Fitting a Two-Helix Minibinder to a Resolvase Domain

How can a small protein cover an oily surface without stranding the polar groups around it? That is the problem posed by this resolvase domain-containing protein from Enterobacteriaceae, whose largely helical site mixes leucine, isoleucine, valine and methionine with threonine, glutamine and aspartate. All structures and outcomes here come from a computer model and have not been checked by experiment.

Target: MNVRIYCRASTEGQHADRALTSLREFSKLKGWQIAGEYIENASGAKLERIELMRLLSEAQPGDLLLVEAIDRLSRLEHSAWVELKDTLNRKGLIIVSMDLPTSWQMVEMAGNDLTSGILRAVNAMLIDILATMARQDYETRRKRPTARHRAG

Starting binder, 64 residues: SREELRRLFREMQRLAAQMLQELKEVARRRKGSEESKKEKERIAEKYARKLRRKPRKFYRLASQ

Computed backbone of the complex, before any changes:
């Protein structure tokens, strides 16, 4: 299995190395070959997807897209998230997230089994739901903390 | 409510984990047989149906 690691640098910058180390260790424990590492710049708003686009251009069918948490991908607007999922599906890429154990357990189970199509569909569904929850949590935090900062 | 949404997600995640456990048990018991293959398909379809109904409820609640 080839894996492509995607990280977003936080505003604290230095923590990107910890995320990358965790993802590397996880990949080694699973016996996955790391085919690429992509670290997105947290400071650029819309430009923060440059490394994701590089990942998509370099990826091969069957590659895993590995993240620490789905919210690393799900800051996209809903329509952009839908487009990303469609692109991943057309390219034969599979999302795996450390915060969703079933995502990598289903990959390990799928093999070339006749149930693999159903397993992939269930995995895609759970990822989409988790992304929706992460998006709503982001919207809630933005409103409440931002309301206090608006007082300036 | 946010708590209700999180509870529903955890239910769906639990069902997916149960499906994987059942599939794993069938695979260990009768590796590679045609009967094992059919049983795996029935298990996967059973849980897919259970999970399919819950995402509709999730998105309905999330849109409120």
């Amino acid at each position: 299995m080839n894996v492509r690691i995607y990280c977003r640098a936080s505003t604290e910058g230095q923590h990107a190395d910890r995320a990358l180390t965790s993802l590397r260790e996880f990949s080694k424990l699973k016996g996955w070959q790391i085919a690429g590492e992509y670290i997105e710049n947290a400071s650029g708003a819309k430009l923060e997807r440059i490394e994701l686009m590089r990942l998509l251009s370099e990826a091969q069918p069957g590659d895993l897209l590995l993240v620490e948490a789905i919210d690393r991908l799900s800051r996209l607007e809903h329509s952009a998230w839908v487009e990303l999922k469609d692109t991943l599906n057309r390219k034969g890429l599979i999302i795996v997230s450390m915060d969703l154990p079933t995502s990598w357990q289903m990959v390990e189970m799928a093999g070339n089994d006749l149930t693999s199509g159903i397993l992939r569909a269930v995995n895609a569904m759970l990822i989409d739901i988790l992304a929706t929850m992460a998006r709503q949590d982001y919207e809630t935090r933005r409103k409440r903390p931002t309301a206090r900062h608006r007082a300036g | 409510s946010r708590e209700e949404l999180r509870r529903l997600f955890r239910e769906m995640q639990r069902l997916a984990a149960q499906m994987l456990q059942e599939l794993k048990e069938v695979a260990r018991r009768r590796k590679g047989s045609e009967e094992s293959k059919k049983e795996k398909e029935r298990i996967a379809e059973k849980y897919a149906r259970k999970l399919r109904r819950k995402p509709r409820k999730f998105y309905r609640l999330a849109s409120q």

Every mutation is in the binder, and each trial is compared with the current lead, initially this starting design.

What happens with A16G/L51S, one mutation in each helix? Result: binding is predicted to be greatly impaired. Binder A16 grazes the target's T102, M106, V122 and L126, while L51 rests on V122. The variant cannot be placed reliably, perhaps because both mutations remove nonpolar surface and glycine also destabilizes helices.

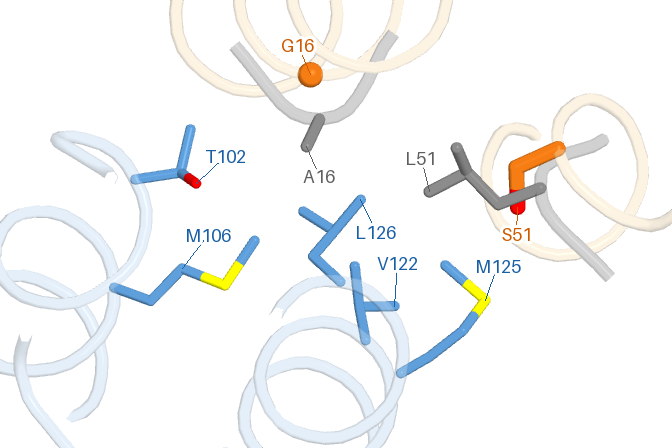
A16G/L51S overlaid on the earlier pose near target M106 and V122, with old side chains gray, new ones orange and target residues blue. Here and below, any dashes link polar atoms that lie close in one sampled model; the discussion ignores those that don't recur across predictions.

How does R2F/L20I, in the first helix, fare? Result: it ranks about level. Binder position 2 trades a salt bridge with the target's D137 for packing against M133 and D137. I20 keeps the target's T102, Q105 and M106 but loses M109 and L119.

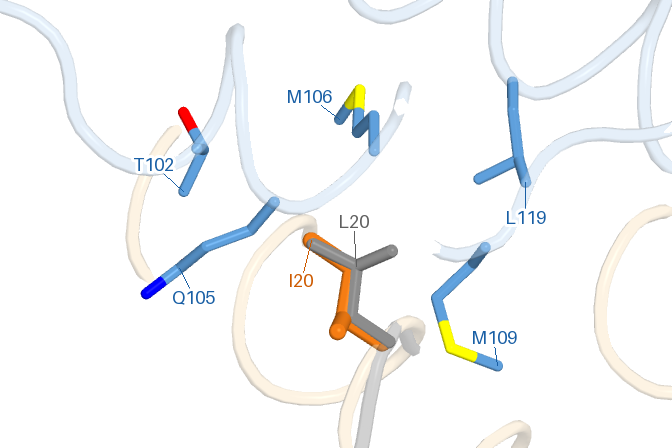
L20I beside target T102, Q105, M106, M109 and L119.

And L20F/L51P? Result: it ranks far lower. Both leucines lie against the target, and without them the model finds no trustworthy arrangement. Proline may disrupt the second helix, or phenylalanine may crowd the target near M106; the pair cannot tell us which.

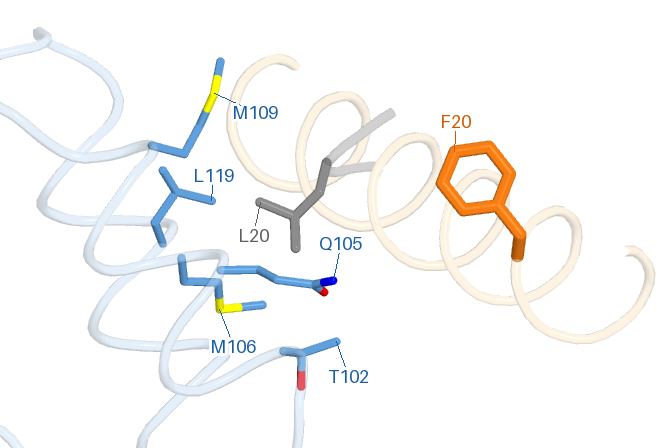
L20F overlaid on the earlier pose near target M106, M109 and L119.

What about L51I alone, in the second helix? Result: it is predicted to improve binding and becomes the current lead. Either isomer touches the target's V122, and binder R6 loses contact with target M133. Isoleucine's branching may fit better, but the contacts do not explain the gain.

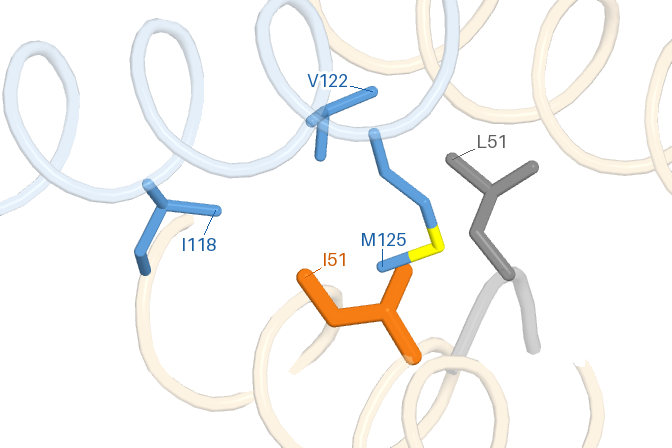
L51I with target I118, V122 and M125.

Where does R2M/L20A land? Result: it ranks lower. Binder M2 gives up the salt bridge to lie against the target's M133, Q136 and D137. A20 loses leucine's hold on target Q105, M106, M109 and L119. Since R2F was tolerated earlier, the shortened side chain at 20 is the likelier cause.

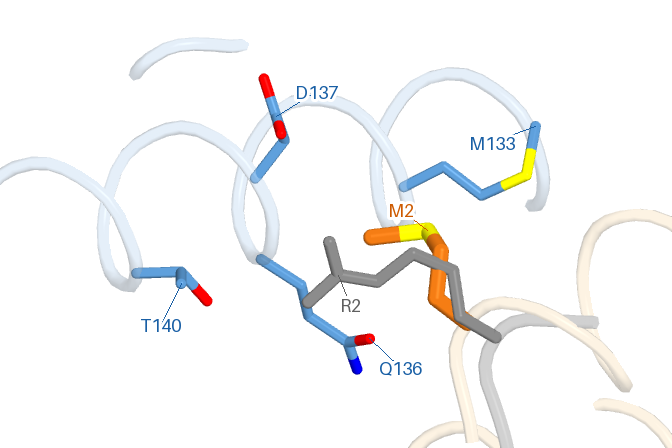
R2M near target M133, Q136, D137 and T140.

What does L20I/Q64N do? Result: predicted binding is essentially unchanged. Binder I20 again covers less than leucine, keeping the target's Q105 and M106, and A44 loses target T115. The binder's last residue makes no lasting contact in either form.

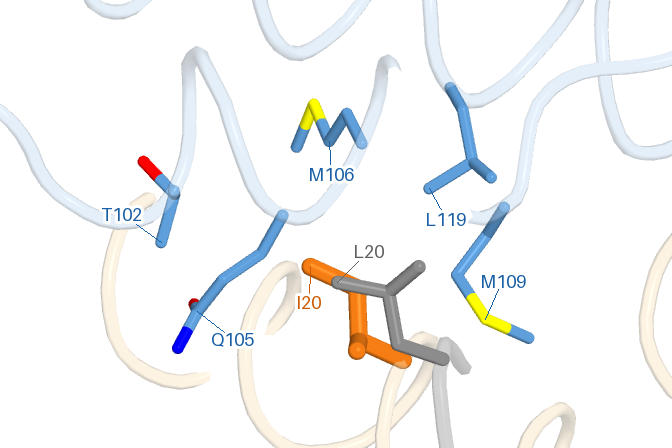
L20I among target Q105, M106, M109 and L119.

What follows from M12A, in the first helix? Result: a large predicted impairment of binding. Binder M12 lies across the target's V122, M125 and L126, whereas alanine only brushes L126 and I129. Neighboring binder residues L8, F9 and M19 also lose contacts. Methionine's long, flexible chain probably fills a space that a methyl group leaves empty.

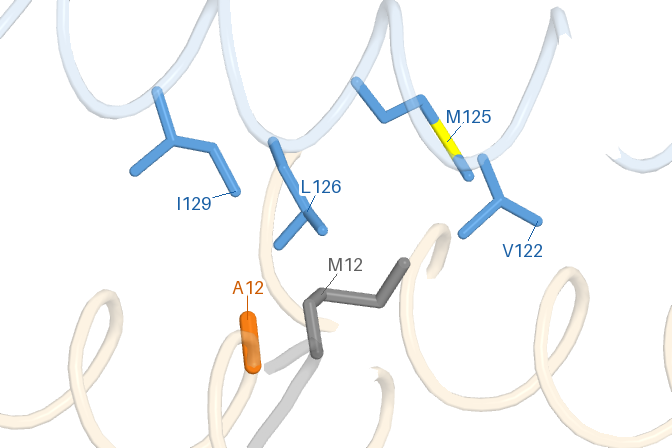
M12A facing target V122, M125, L126 and I129.

How about L5F/F58Y? Result: the pair ranks lower. Binder F5 extends from the target's M133 to T132 and Q136. Y58 stays against target D128 and I129 and turns packing with T132 into a hydrogen bond. The contacts do not account for the decline, though burying a hydroxyl can cost more than its bond repays.

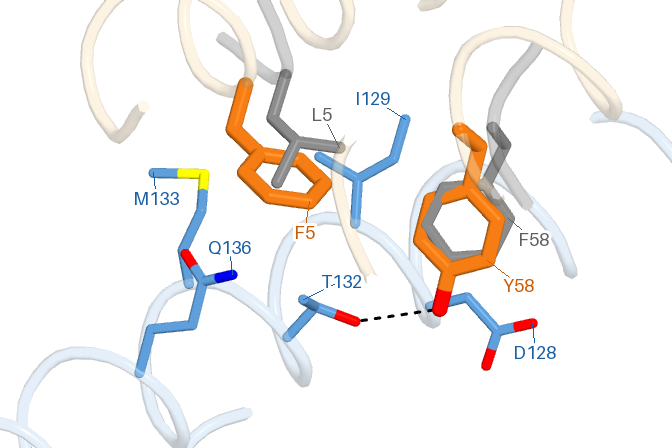
L5F/F58Y with target D128, I129, T132, M133 and Q136.

And if the mutations are L5V/F9L? Result: binding is predicted to suffer greatly. Binder L5 meets the target's M133, and F9 spans L100, L126, I129, L130 and M133. The variant has no dependable placement. Losing so broad a ring is a plausible cause, although position 5 shrinks too.

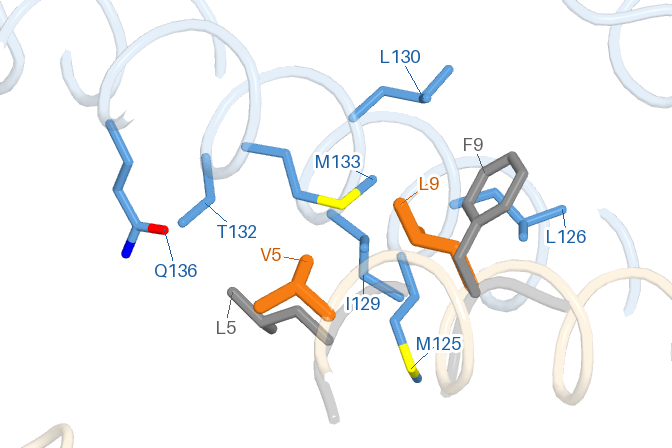
L5V/F9L overlaid on the earlier pose near target L126, I129, L130 and M133.

What comes of L5Y/I51L? Result: it is predicted to impair binding. Binder Y5 still meets the target's M133, and L51 still meets V122, while contacts shift elsewhere. I51L undoes an earlier gain, so tyrosine need not be responsible.

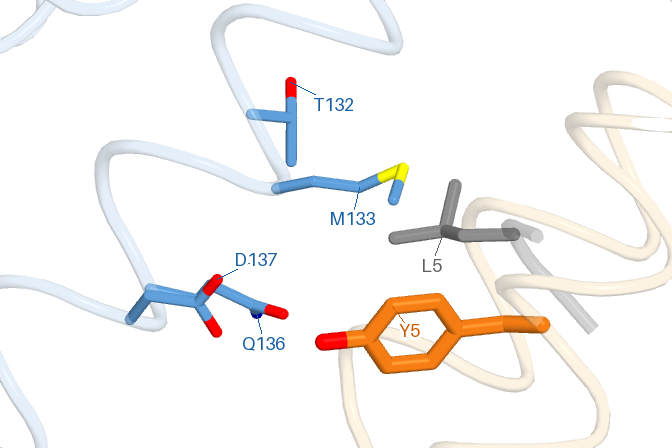
L5Y near target T132, M133, Q136 and D137.

How does A16M/A62D compare? Result: it ranks much lower. Binder M16 adds the target's M106 and M125 to alanine's contact with T102, but D62 loses a light touch on T132 and Q136. The binder shifts, pulling A44 from target L114 and T115, and F58 from T132. A new negative charge at 62 may be unwelcome, but the mutations are not separated.

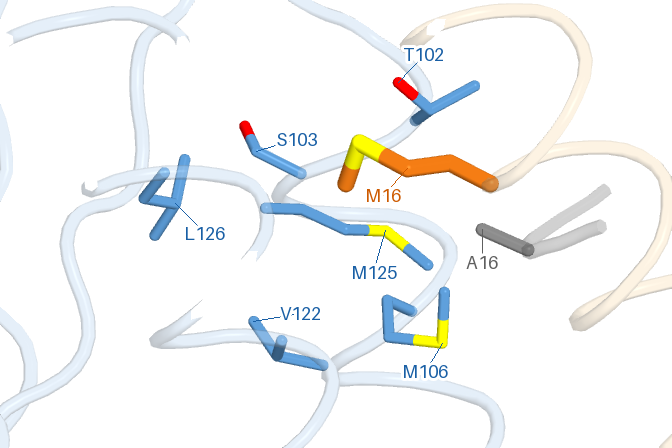
A16M with target T102, M106, V122, M125 and L126.

What of E41D/P55A, both in the second helix? Result: it ranks higher and becomes the current lead. Binder E41 has no stable contact, while the shorter D41 rests against the target's L114 and hydrogen-bonds with T115, including its backbone. A55 keeps proline's contact with target M125 and restores a backbone NH, which should favor the helix. Either mutation, or both, could supply the gain.

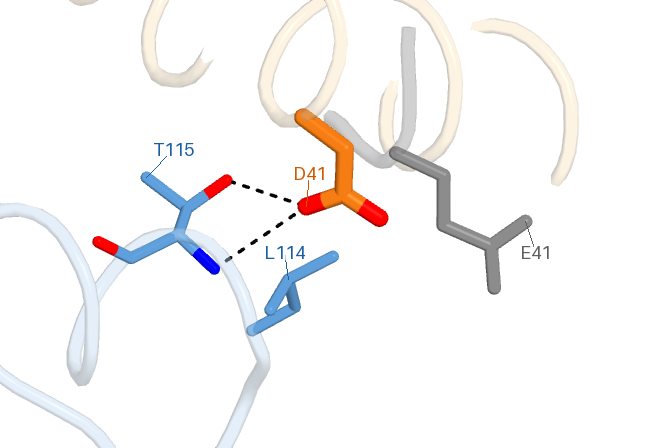
E41D beside target L114 and T115.

What happens with A16M/A48G? Result: the ranking hardly moves. Where alanine made glancing contacts, binder M16 settles against the target's T102, M106, L119, V122 and L126. Position 48 only skims target I118 and V122, before and after. Methionine can thus fit at 16 in this lead, which casts suspicion on A62D earlier; glycine might be offsetting a benefit here.

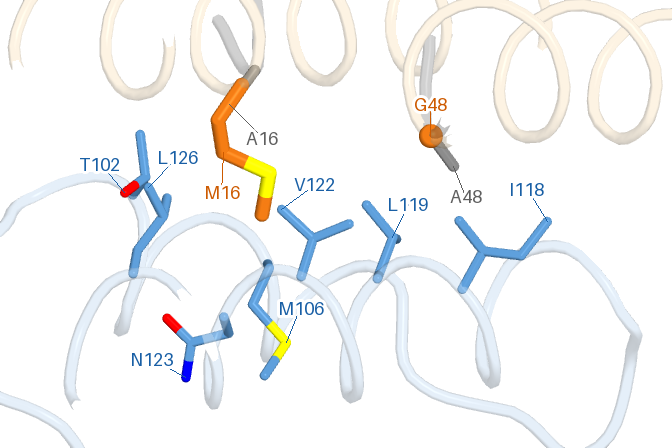
A16M/A48G with target T102, M106, I118, L119, V122 and L126.

Where does F9N/A55L come out? Result: predicted binding is impaired. Binder N9 keeps the target's I129 and M133 but loses L100 and L130. L55 adds target I129 to M125, while binder I51 and R52 lose M125. A polar amide probably suits this oily patch poorly, and leucine may also crowd its neighbors.

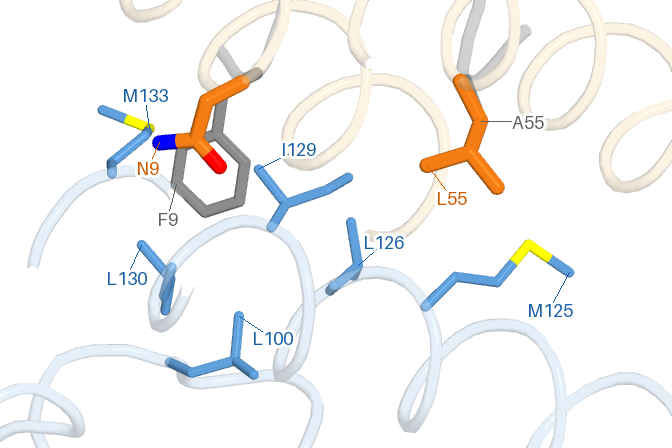
F9N/A55L with target L100, M125, I129, L130 and M133.

What does R6M do alone? Result: it makes no clear difference to the ranking. Arginine and methionine both lie against the target's M133, suggesting that a long side chain serves here with or without a charge.

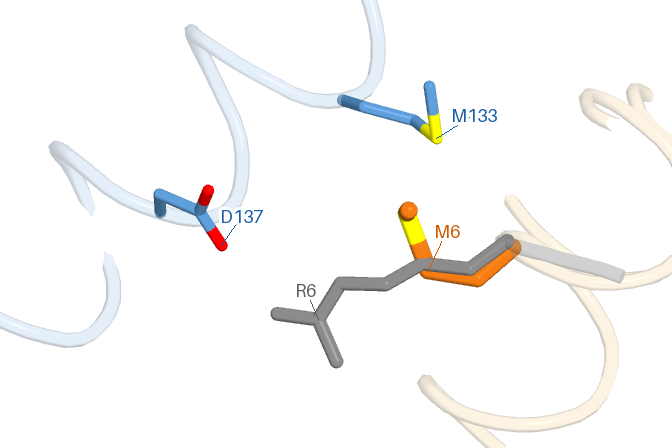
R6M near target M133 and D137.

And Q13E/A16F, in the first helix? Result: it is predicted to improve binding and becomes the current lead. Binder E13 keeps glutamine's contact with the target's L100. F16 replaces alanine's faint contacts with packing against target T102, M106, L119, V122, N123 and L126. A rigid ring filling this space is the likelier explanation, although methionine reached much the same surface without a gain and Q13E is never tested alone.

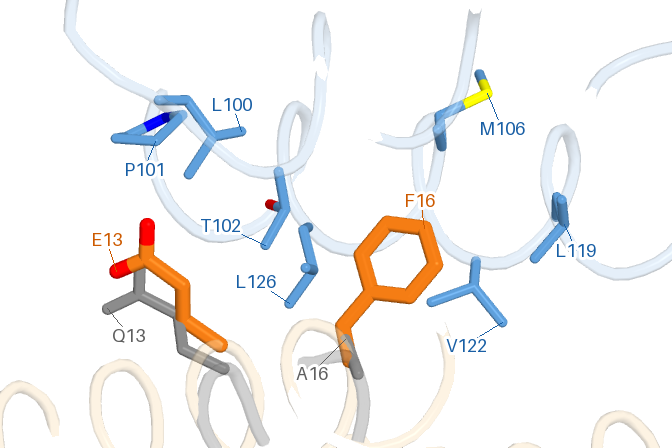
Q13E/A16F with target L100, T102, M106, L119, V122 and L126.

How does R2L/E4Y fare? Result: it ranks about the same. Binder L2 touches the target's D137 but loses arginine's salt bridge and its contact with T140. Position 4 stays clear of the target in both forms. The salt bridge again appears dispensable.

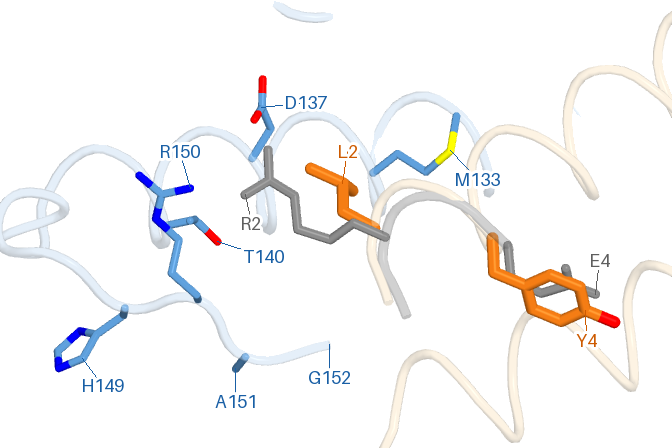
R2L/E4Y near target M133, D137 and T140.

The best design carries Q13E/A16F/E41D/L51I/P55A. It ranks far above the start, and its interface is modelled with confidence.

Final binder: SREELRRLFREMERLFAQMLQELKEVARRRKGSEESKKEKDRIAEKYARKIRRKARKFYRLASQ

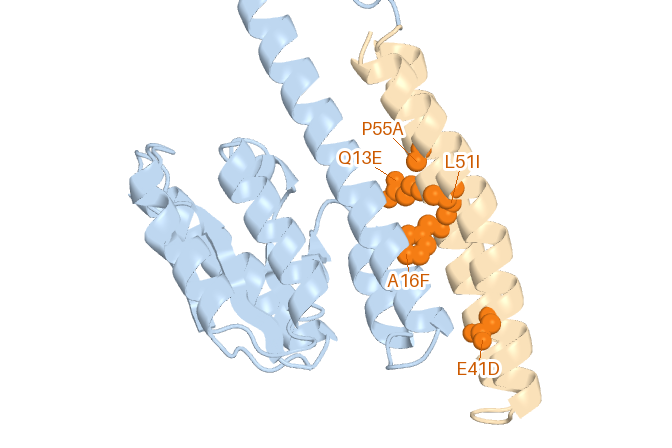
The final complex, with the target pale blue, the binder pale orange and side chains that differ from the start as orange spheres.

So what does this target want? The predictions favor large nonpolar side chains along the binder's first helix: F9 over the target's L100, I129, L130 and M133, M12 against L126 and I129, F16 among M106, L119 and V122, and leucine or isoleucine at 20 beside Q105 and M106. On the second helix, they favor isoleucine at 51 against the target's V122 and M125, and the pairing of alanine at 55 with aspartate at 41, which hydrogen-bonds to target T115. Binder F58 covers the target's I129 and T132, while Y59, never varied, hydrogen-bonds to D128. Charge at binder positions 2 and 6 seems optional.

Above all, the predictions argue against shrinking M12. With less certainty, since these mutations come in pairs, they disfavor smaller or polar residues at 9, glycine at 16, alanine or phenylalanine at 20, serine or proline at 51, and aspartate at 62.